Minibinder design against the molybdopterin synthase sulfur carrier subunit

A glutamate on one of the target's strands offers a charged hydrogen-bond partner right beside a patch of valine and isoleucine side chains. The target is the molybdopterin synthase sulfur carrier subunit from Gammaproteobacteria, and the binder is a helical protein of 85 residues. All structures here, and all gains, losses and ties in binding, come from computation rather than measurement.

Target sequence: MARVIMNSFLRDALGDAGSTLDPAGNLEIPVTSMRGLFTALDAEYPGCRNALSSAAVAIDGDIYTDALIEPLNETSEVVFIPAIEGG

Starting binder sequence: SREERRRIAAEAYRRLRENGGELSSTELFAYVLDILEYLGEPREFSEEEREMLEIVSSIIRRIRAEGYTKLADFLERLYEEVINQ

A model of the two together, with the target as the first chain:
Amino acid sequence: MARVIMNSFLRDALGDAGSTLDPAGNLEIPVTSMRGLFTALDAEYPGCRNALSSAAVAIDGDIYTDALIEPLNETSEVVFIPAIEGG
Amino acid sequence: SREERRRIAAEAYRRLRENGGELSSTELFAYVLDILEYLGEPREFSEEEREMLEIVSSIIRRIRAEGYTKLADFLERLYEEVINQ
């Protein structure tokens, strides 16, 4: 199962259902690719794929602006990176 | 909301202080992102917010020391944007 690290951006992207999740509780999702991860998340939390569509992604220490083709495995840790614009 | 982001950043700060030794570099990265998102608004920093900046700086150094250079570089760029407003 790939491990998705909970942060405020992800929790907000999951919508109203995400508000019941532990803010520090990581998700374990049985997927083998980022495309699969987006599909599984959107199936459980409708609309989150669109909410996450512009996000960059950190996978195990590498940062991707377009991660759809990236593989995932049982040791993968994924962080969705919000757009942070300094003033 | 600003207050909600402050609460989230305070929680991230507490997790880093209390459990930081148990967190992976990816988890450290995610908590620092939450703190920096809160601190990214231009203004004078309070004492609490300066403490958050200190732990962010130390965590970035730790992430880099563990070999996660790309994550550390990303955070350092954001950190510099926050402090140079």

That glutamate is target Glu77. In the starting model it accepts hydrogen bonds from binder Ser24 and Thr26, where a loop runs into helix 2. The rest of helix 2 passes over target Ile5, Val79, Ile81 and Ser8, while helix 4 lies against target Gly61, Asp62 and Ile63. Each round mutates the running best, which at first is the starting binder.

Round 1 makes Ser24Thr/Thr26Ser/Gly40Ser/Phe74His, and the binder is predicted to end up binding better. Positions 24 and 26 both keep a hydroxyl bonded to target Glu77, and the methyl-bearing Thr24 now also rests against that residue. His74 covers target Ile63 and Ile81 as the phenylalanine did. Ser40 has no lasting contact, and binder Lys70 stops packing against target Asp62. A better fit around Glu77 may explain the gain, though no single mutation can be credited. This variant becomes the running best.

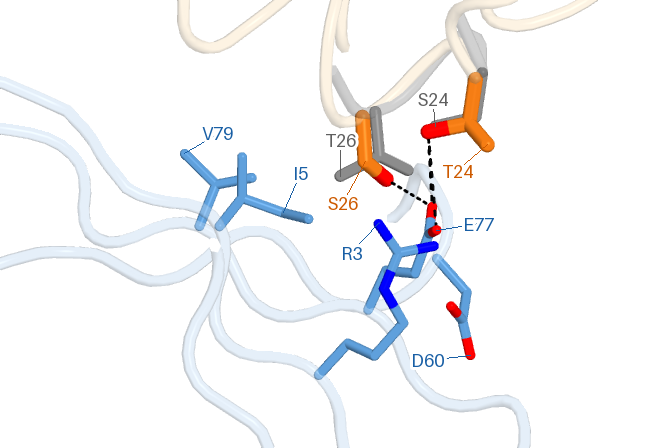
Thr26Ser and Ser24Thr near target Arg3, Ile5, Glu77 and Val79, with old side chains in gray, new ones in orange and target residues in blue. Here and below, any dashes link polar atoms that lie close in one sampled model; the discussion ignores those that don't recur across predictions.

In round 2, the Arg15Met/Ser26Val/Ala30Val/Tyr68Leu variant is modelled as a far weaker binder than the running best. It has no reliable docked structure, so only the old contacts offer clues. Valine cannot replace the hydrogen bond from Ser26 to target Glu77, and it adds bulk where Ala30 meets target Ile5 and Val79. The contacts of Arg15 with target Ala24 and of Tyr68 with target Gly61 may also suffer. The variant is dropped.

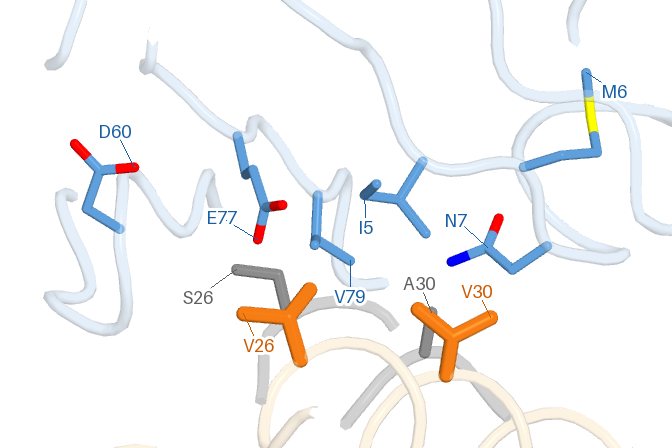
Ala30Val and Ser26Val with target Ile5, Asn7, Glu77 and Val79.

For round 3, the Ile8Lys/Ser26Arg/Glu27Leu/Ala30Trp variant's affinity is estimated to be far below that of the running best. Again the binder cannot be placed with confidence. Arginine could in principle pair with target Glu77, but it and tryptophan are probably too large for the spaces that Ser26 and Ala30 fill. Leu27 cannot make the glutamate's salt bridge to target Arg3, and Lys8 brings a positive charge to where isoleucine touched target Arg11. None of these is kept.

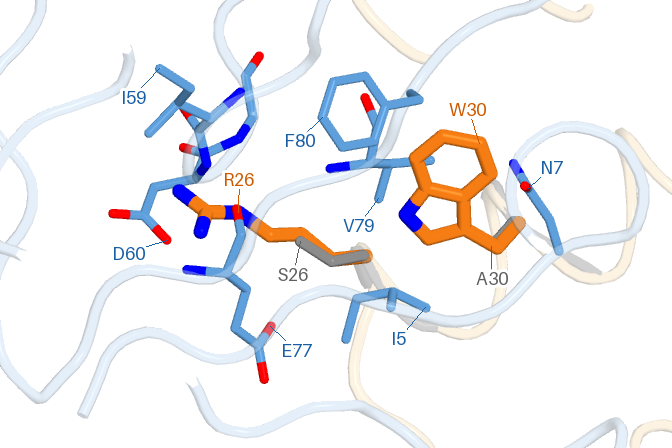
Ser26Arg and Ala30Trp, laid onto the earlier design's pose, with target Ile5, Asn7, Asp60, Glu77 and Val79.

In round 4, Leu33Lys/Leu71Pro is predicted to render the binder much less sticky toward the target. No dependable complex emerges. Leu33 sat at the edge of target Val79, Phe80 and Ile81, a greasy setting for a lysine. Leu71 lay against target Gly61 and Ile63, and proline, which lacks a backbone NH, may also distort helix 4. Both leucines stay.

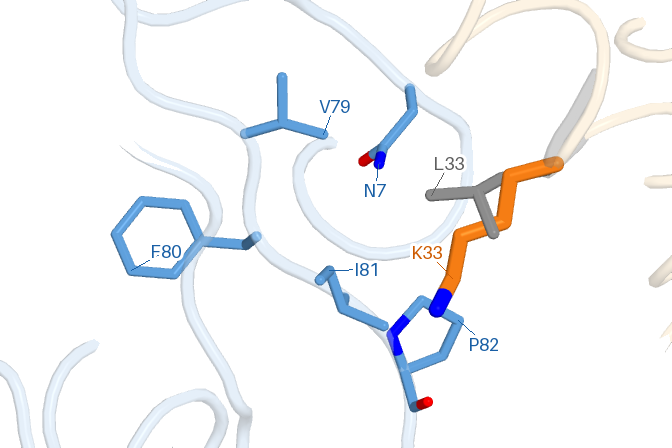
Leu33Lys, laid onto the earlier design's pose, with target Val79, Phe80 and Ile81.

Round 5 tries Ala30Phe/Tyr31Met, and in silico the affinity declines sharply relative to the running best. The model settles on no convincing binding mode. Tyr31 only grazed target Ala24, whereas Ala30 faced directly onto target Ile5 and Val79. The likelier cause is therefore a phenyl ring that props helix 2 away from the surface. The variant is set aside.

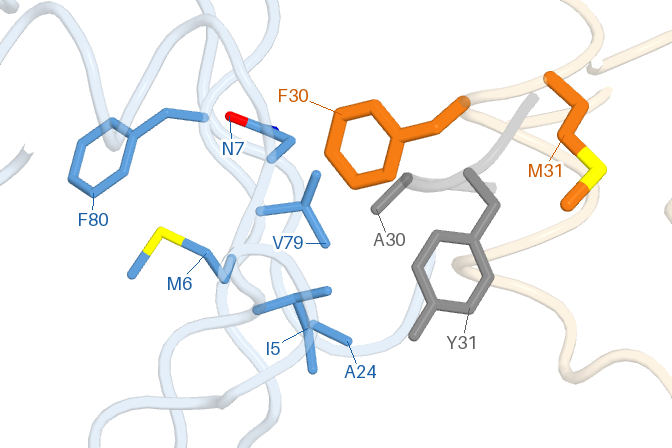
Ala30Phe and Tyr31Met with target Ile5, Asn7, Ala24 and Val79.

With Glu4Arg/Glu11Phe in place in round 6, the binder is expected to outperform the running best. Neither glutamate, both on helix 1, had a lasting contact in the running best. Arg4 now forms a salt bridge with target Asp12, although it also comes near the like charge of target Arg11. Phe11 lays its ring on target Pro23 and Ala24, a small nonpolar surface in a loop. Either new contact could account for the gain, and both mutations are carried forward.

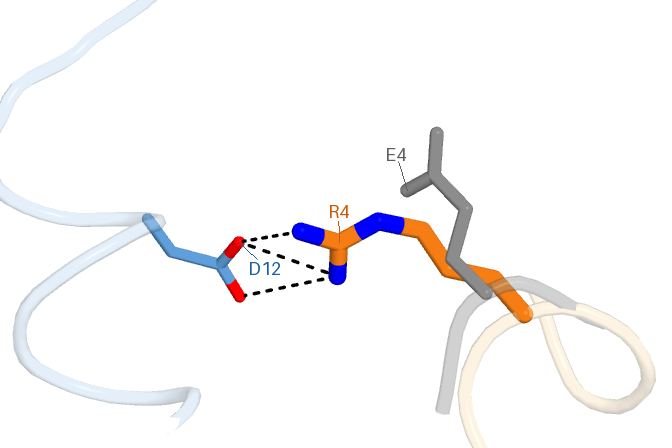
Glu4Arg with target Asp12.

Round 7 brings Ser26Phe/Ser40Pro, and the binder is predicted to end up binding much worse. Phe26 presses against target Asp60 and Glu77, replacing a hydrogen bond with a nonpolar ring beside carboxylates. Binder Thr24 stops packing on target Glu77 and binder Phe11 leaves target Ala24, which suggests that the binder shifts. Pro40 gives up the serine's faint contact with target Ile84 and may strain the end of helix 2. The running best is unchanged.

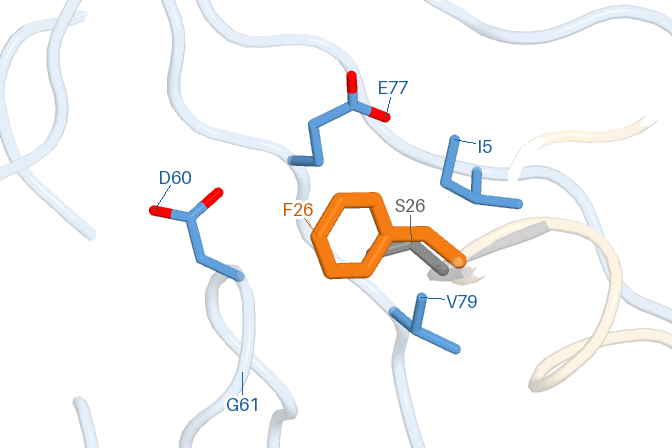
Ser26Phe with target Asp60, Glu77 and Val79.

In round 8, the Glu27Gln/Ala30Leu variant is computed to be a far weaker binder than the running best. Its placement on the target is uncertain. Glu27 lay on target Ile5 and hydrogen-bonded to target Asn26, roles that glutamine could plausibly fill, though without the charge. Suspicion falls more on Leu30, since even alanine already brushed target Ile5, Met6, Asn7 and Val79. Neither mutation is retained.

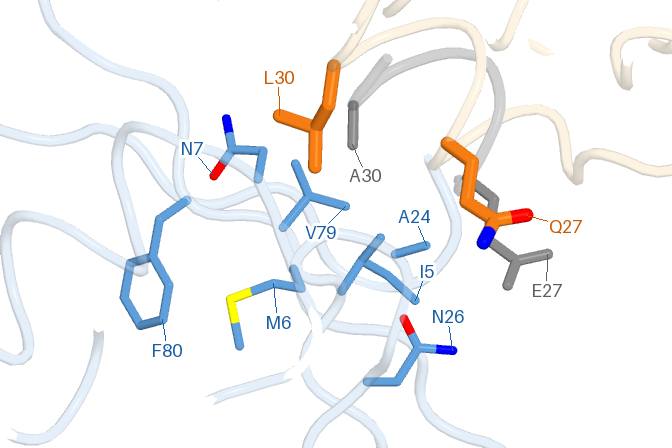
Ala30Leu and Glu27Gln with target Ile5, Asn7, Asn26 and Val79.

For round 9, the Phe29Met/Tyr31Ser variant's affinity is estimated to be lower than that of the running best. Met29 still covers target Val79 and Ile81 and also reaches target Ala58, while Ser31 loses the tyrosine's light touch on target Pro23 and Ala24. These contacts do not clearly explain the decline. A flexible methionine may fill the patch less well than a rigid ring, or serine may weaken the helix. The variant is dropped.

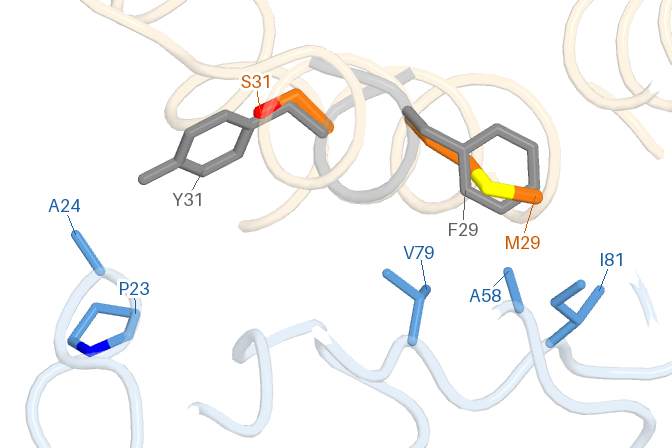
Phe29Met and Tyr31Ser with target Pro23, Ala24, Ala58, Val79 and Ile81.

In round 10, Arg4Ser/Phe29Asp/Tyr68Phe/Leu78Gln is modelled as making the binder far less sticky toward the target. No trustworthy arrangement of the two proteins is found. Asp29 would put a carboxylate on target Val79 and Ile81, where shedding its water is costly, and Ser4 cannot keep the salt bridge to target Asp12. The changes at 68 and 78, which touched target Gly61 and Ile84 respectively, look milder. The whole set is discarded.

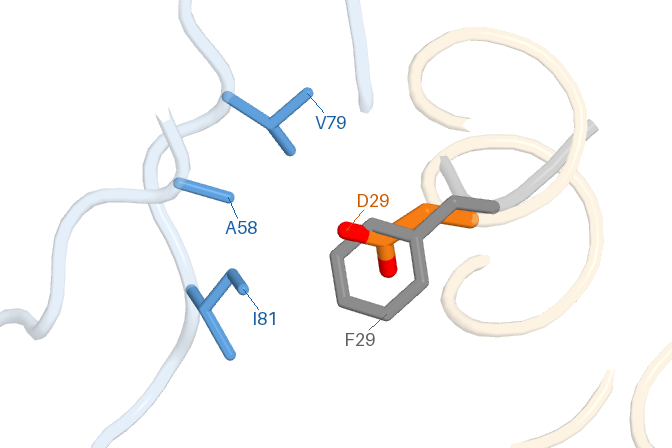
Phe29Asp with target Ala58, Val79 and Ile81.

Round 11 tests Asn19His/Met52Leu, and the computed affinity improves over the running best. Neither position, on helices 1 and 3 respectively, holds a contact with the target before or after. Binder Arg4 no longer sits close to target Arg11, but the contacts otherwise leave the gain unexplained. Both mutations join the running best.

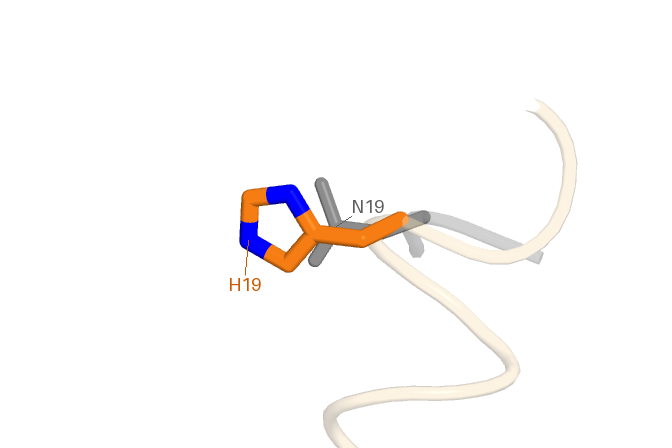
Asn19His, with no target residue close enough to be drawn.

With Tyr31Leu/Glu41Leu/Tyr68Gln/Leu78Ala in place in round 12, the binder is predicted to outperform the running best. The mutated positions themselves touch the target less. Leu31 and Leu41 have no lasting contact, Gln68 only skims target Asp60 and Gly61, and Ala78 only skims target Ile84. The additions come elsewhere, as binder Asp34 packs against target Asn7, and binder Glu37 hydrogen-bonds to target Ser8 and rests on target Pro82. Smaller side chains around the rim may let helix 2 seat better. All four mutations are carried forward.

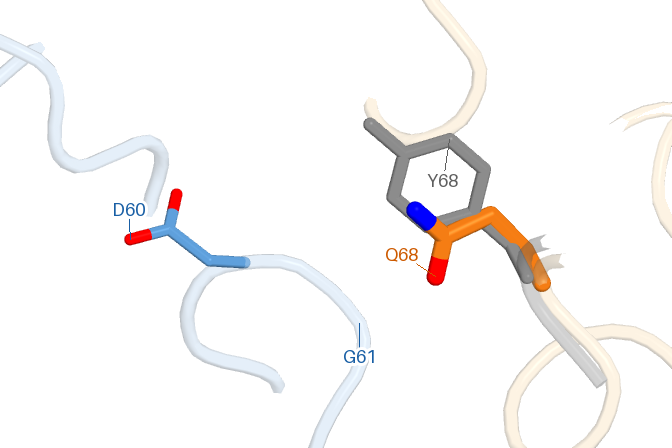
Tyr68Gln with target Asp60 and Gly61.

Round 13 makes Ile8Ser/Glu27Leu/Glu37Phe/Ser40Arg, and the binder ends up with much worse predicted binding. Leu27 loses the salt bridge to target Arg3 and the hydrogen bond to target Asn26. Phe37 still touches target Pro82 but cannot hydrogen-bond to target Ser8, from which the shortened binder residue 8 also retreats. Binder Thr24 lets go of target Glu77. Arg40 gains a hydrogen bond to the backbone of target Ile84, apparently too little to offset these losses. The variant is not kept.

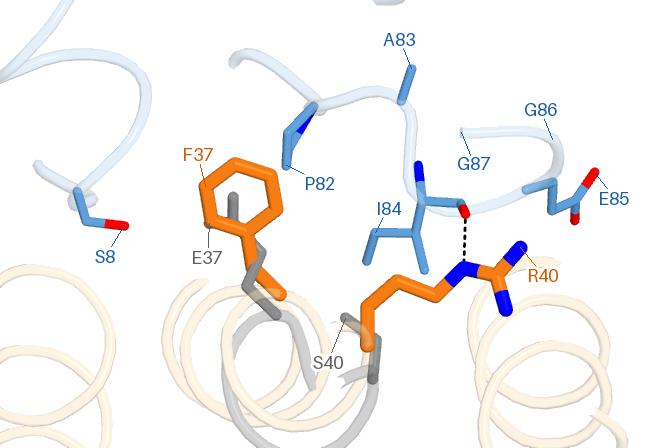
Glu37Phe and Ser40Arg with target Ser8, Pro82 and Ile84.

In round 14, the Ala30Leu/Leu36Val variant is expected to be a far weaker binder than the running best. Leu30 does pack against target Ile5, Asn7 and Val79, but other contacts give way. Binder Glu27 loses target Arg3, binder Leu33 loses target Ile81, and binder Phe11 loses target Ala24. This fits a larger side chain acting as a wedge under helix 2. Val36 also gives up a slight contact with target Ile84. The running best stands.

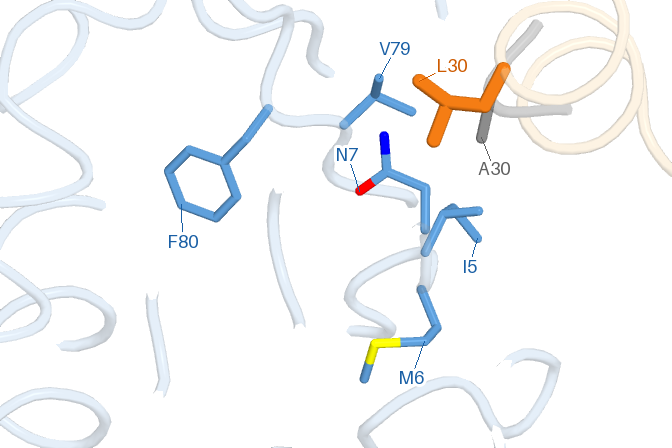
Ala30Leu with target Ile5, Met6, Asn7 and Val79.

For round 15, the Phe11Met/Ser26Val/Leu36Tyr/Leu71Ser variant's affinity is estimated to be far lower than that of the running best. Val26 sits against target Asp60 and Glu77 with no hydroxyl to offer. Ser71 hydrogen-bonds to the backbone of target Gly61 but gives up the packing on target Ile63, and Met11 keeps only target Pro23. Tyr36 gains a contact with target Ile84, while its neighbour Glu37 loses both that residue and target Ser8. The losses seem to dominate, and the variant is dropped.

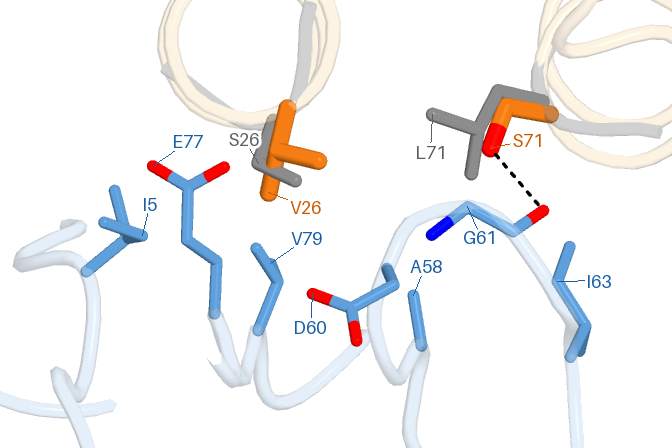
Ser26Val and Leu71Ser with target Asp60, Gly61, Ile63 and Glu77.

In round 16, Glu27Trp/His74Met is predicted to leave the binder much less sticky toward the target. Met74 touches target Ile63 and Ile81 just as histidine did. Trp27 still lies on target Ile5 but has neither the salt bridge to target Arg3 nor the hydrogen bond to target Asn26, so these polar losses are the likelier cause. Glu27 and His74 stay.

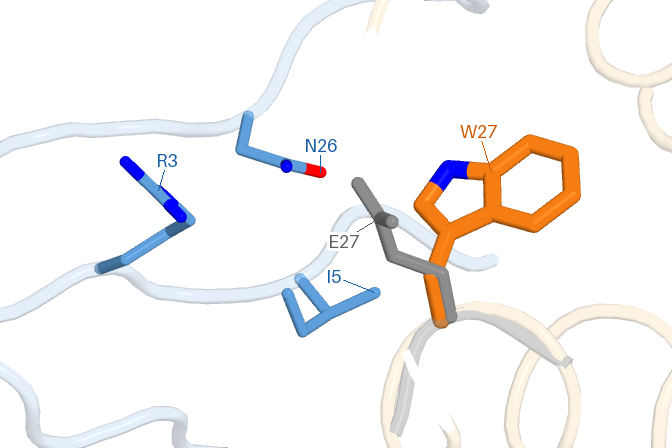
Glu27Trp with target Arg3, Ile5 and Asn26.

Round 17 tries Ile8Thr/Asp34Tyr/Leu36Ile/Lys70Leu, and in silico the affinity falls far below the running best. No credible complex is obtained. Asp34 hydrogen-bonded to both the backbone and the side chain of target Ser8, a close fit that a bulky tyrosine is unlikely to reproduce. Leu70 cannot form the lysine's salt bridge with target Asp62. The changes at 8 and 36, beside target Ser8 and Ile84 respectively, are subtler. The variant is set aside.

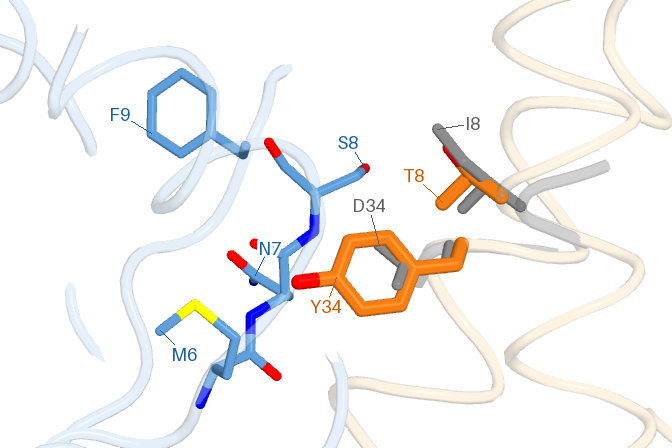
Asp34Tyr and Ile8Thr, laid onto the earlier design's pose, with target Asn7, Ser8 and Phe9.

The best design overall is the one from round 12, which combines the mutations of rounds 1, 6, 11 and 12. It is predicted to bind far better than the starting binder, and its interface is modelled with confidence.

Final binder sequence: SRERRRRIAAFAYRRLREHGGELTSSELFALVLDILEYLSLPREFSEEERELLEIVSSIIRRIRAEGQTKLADHLERAYEEVINQ

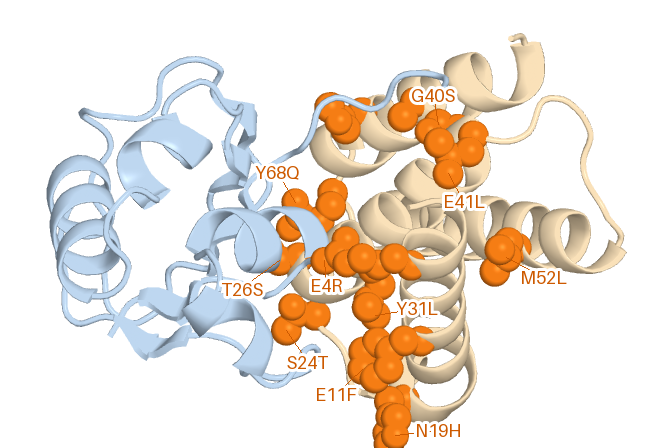
The whole final complex, with the target in pale blue, the binder in pale orange and the side chains that differ from the start as orange spheres.

Every round changes several residues at once, so the preferences at single positions are inferences. The predictions favor a binder whose helix 2 lies close to the target, with small hydroxyl side chains at 24 and 26 for target Glu77 and an alanine at 30. They favor glutamate at 27 for target Arg3 and Asn26, and Asp34 and Glu37 around target Ser8. The nonpolar patch of target Ile63, Val79 and Ile81 is best covered by binder Phe29, Leu33 and Leu71, with a ring such as histidine at 74. At the edges, the favored design pairs binder Arg4 with target Asp12, binder Lys70 with target Asp62, and binder Phe11 with target Pro23 and Ala24, while positions 31, 68 and 78 tolerate smaller side chains. The predictions argue against anything larger than alanine at 30, loss of the hydroxyl at 26, loss of the acids at 27, 34 and 37, charges on the nonpolar patch, and prolines in the contacting helices.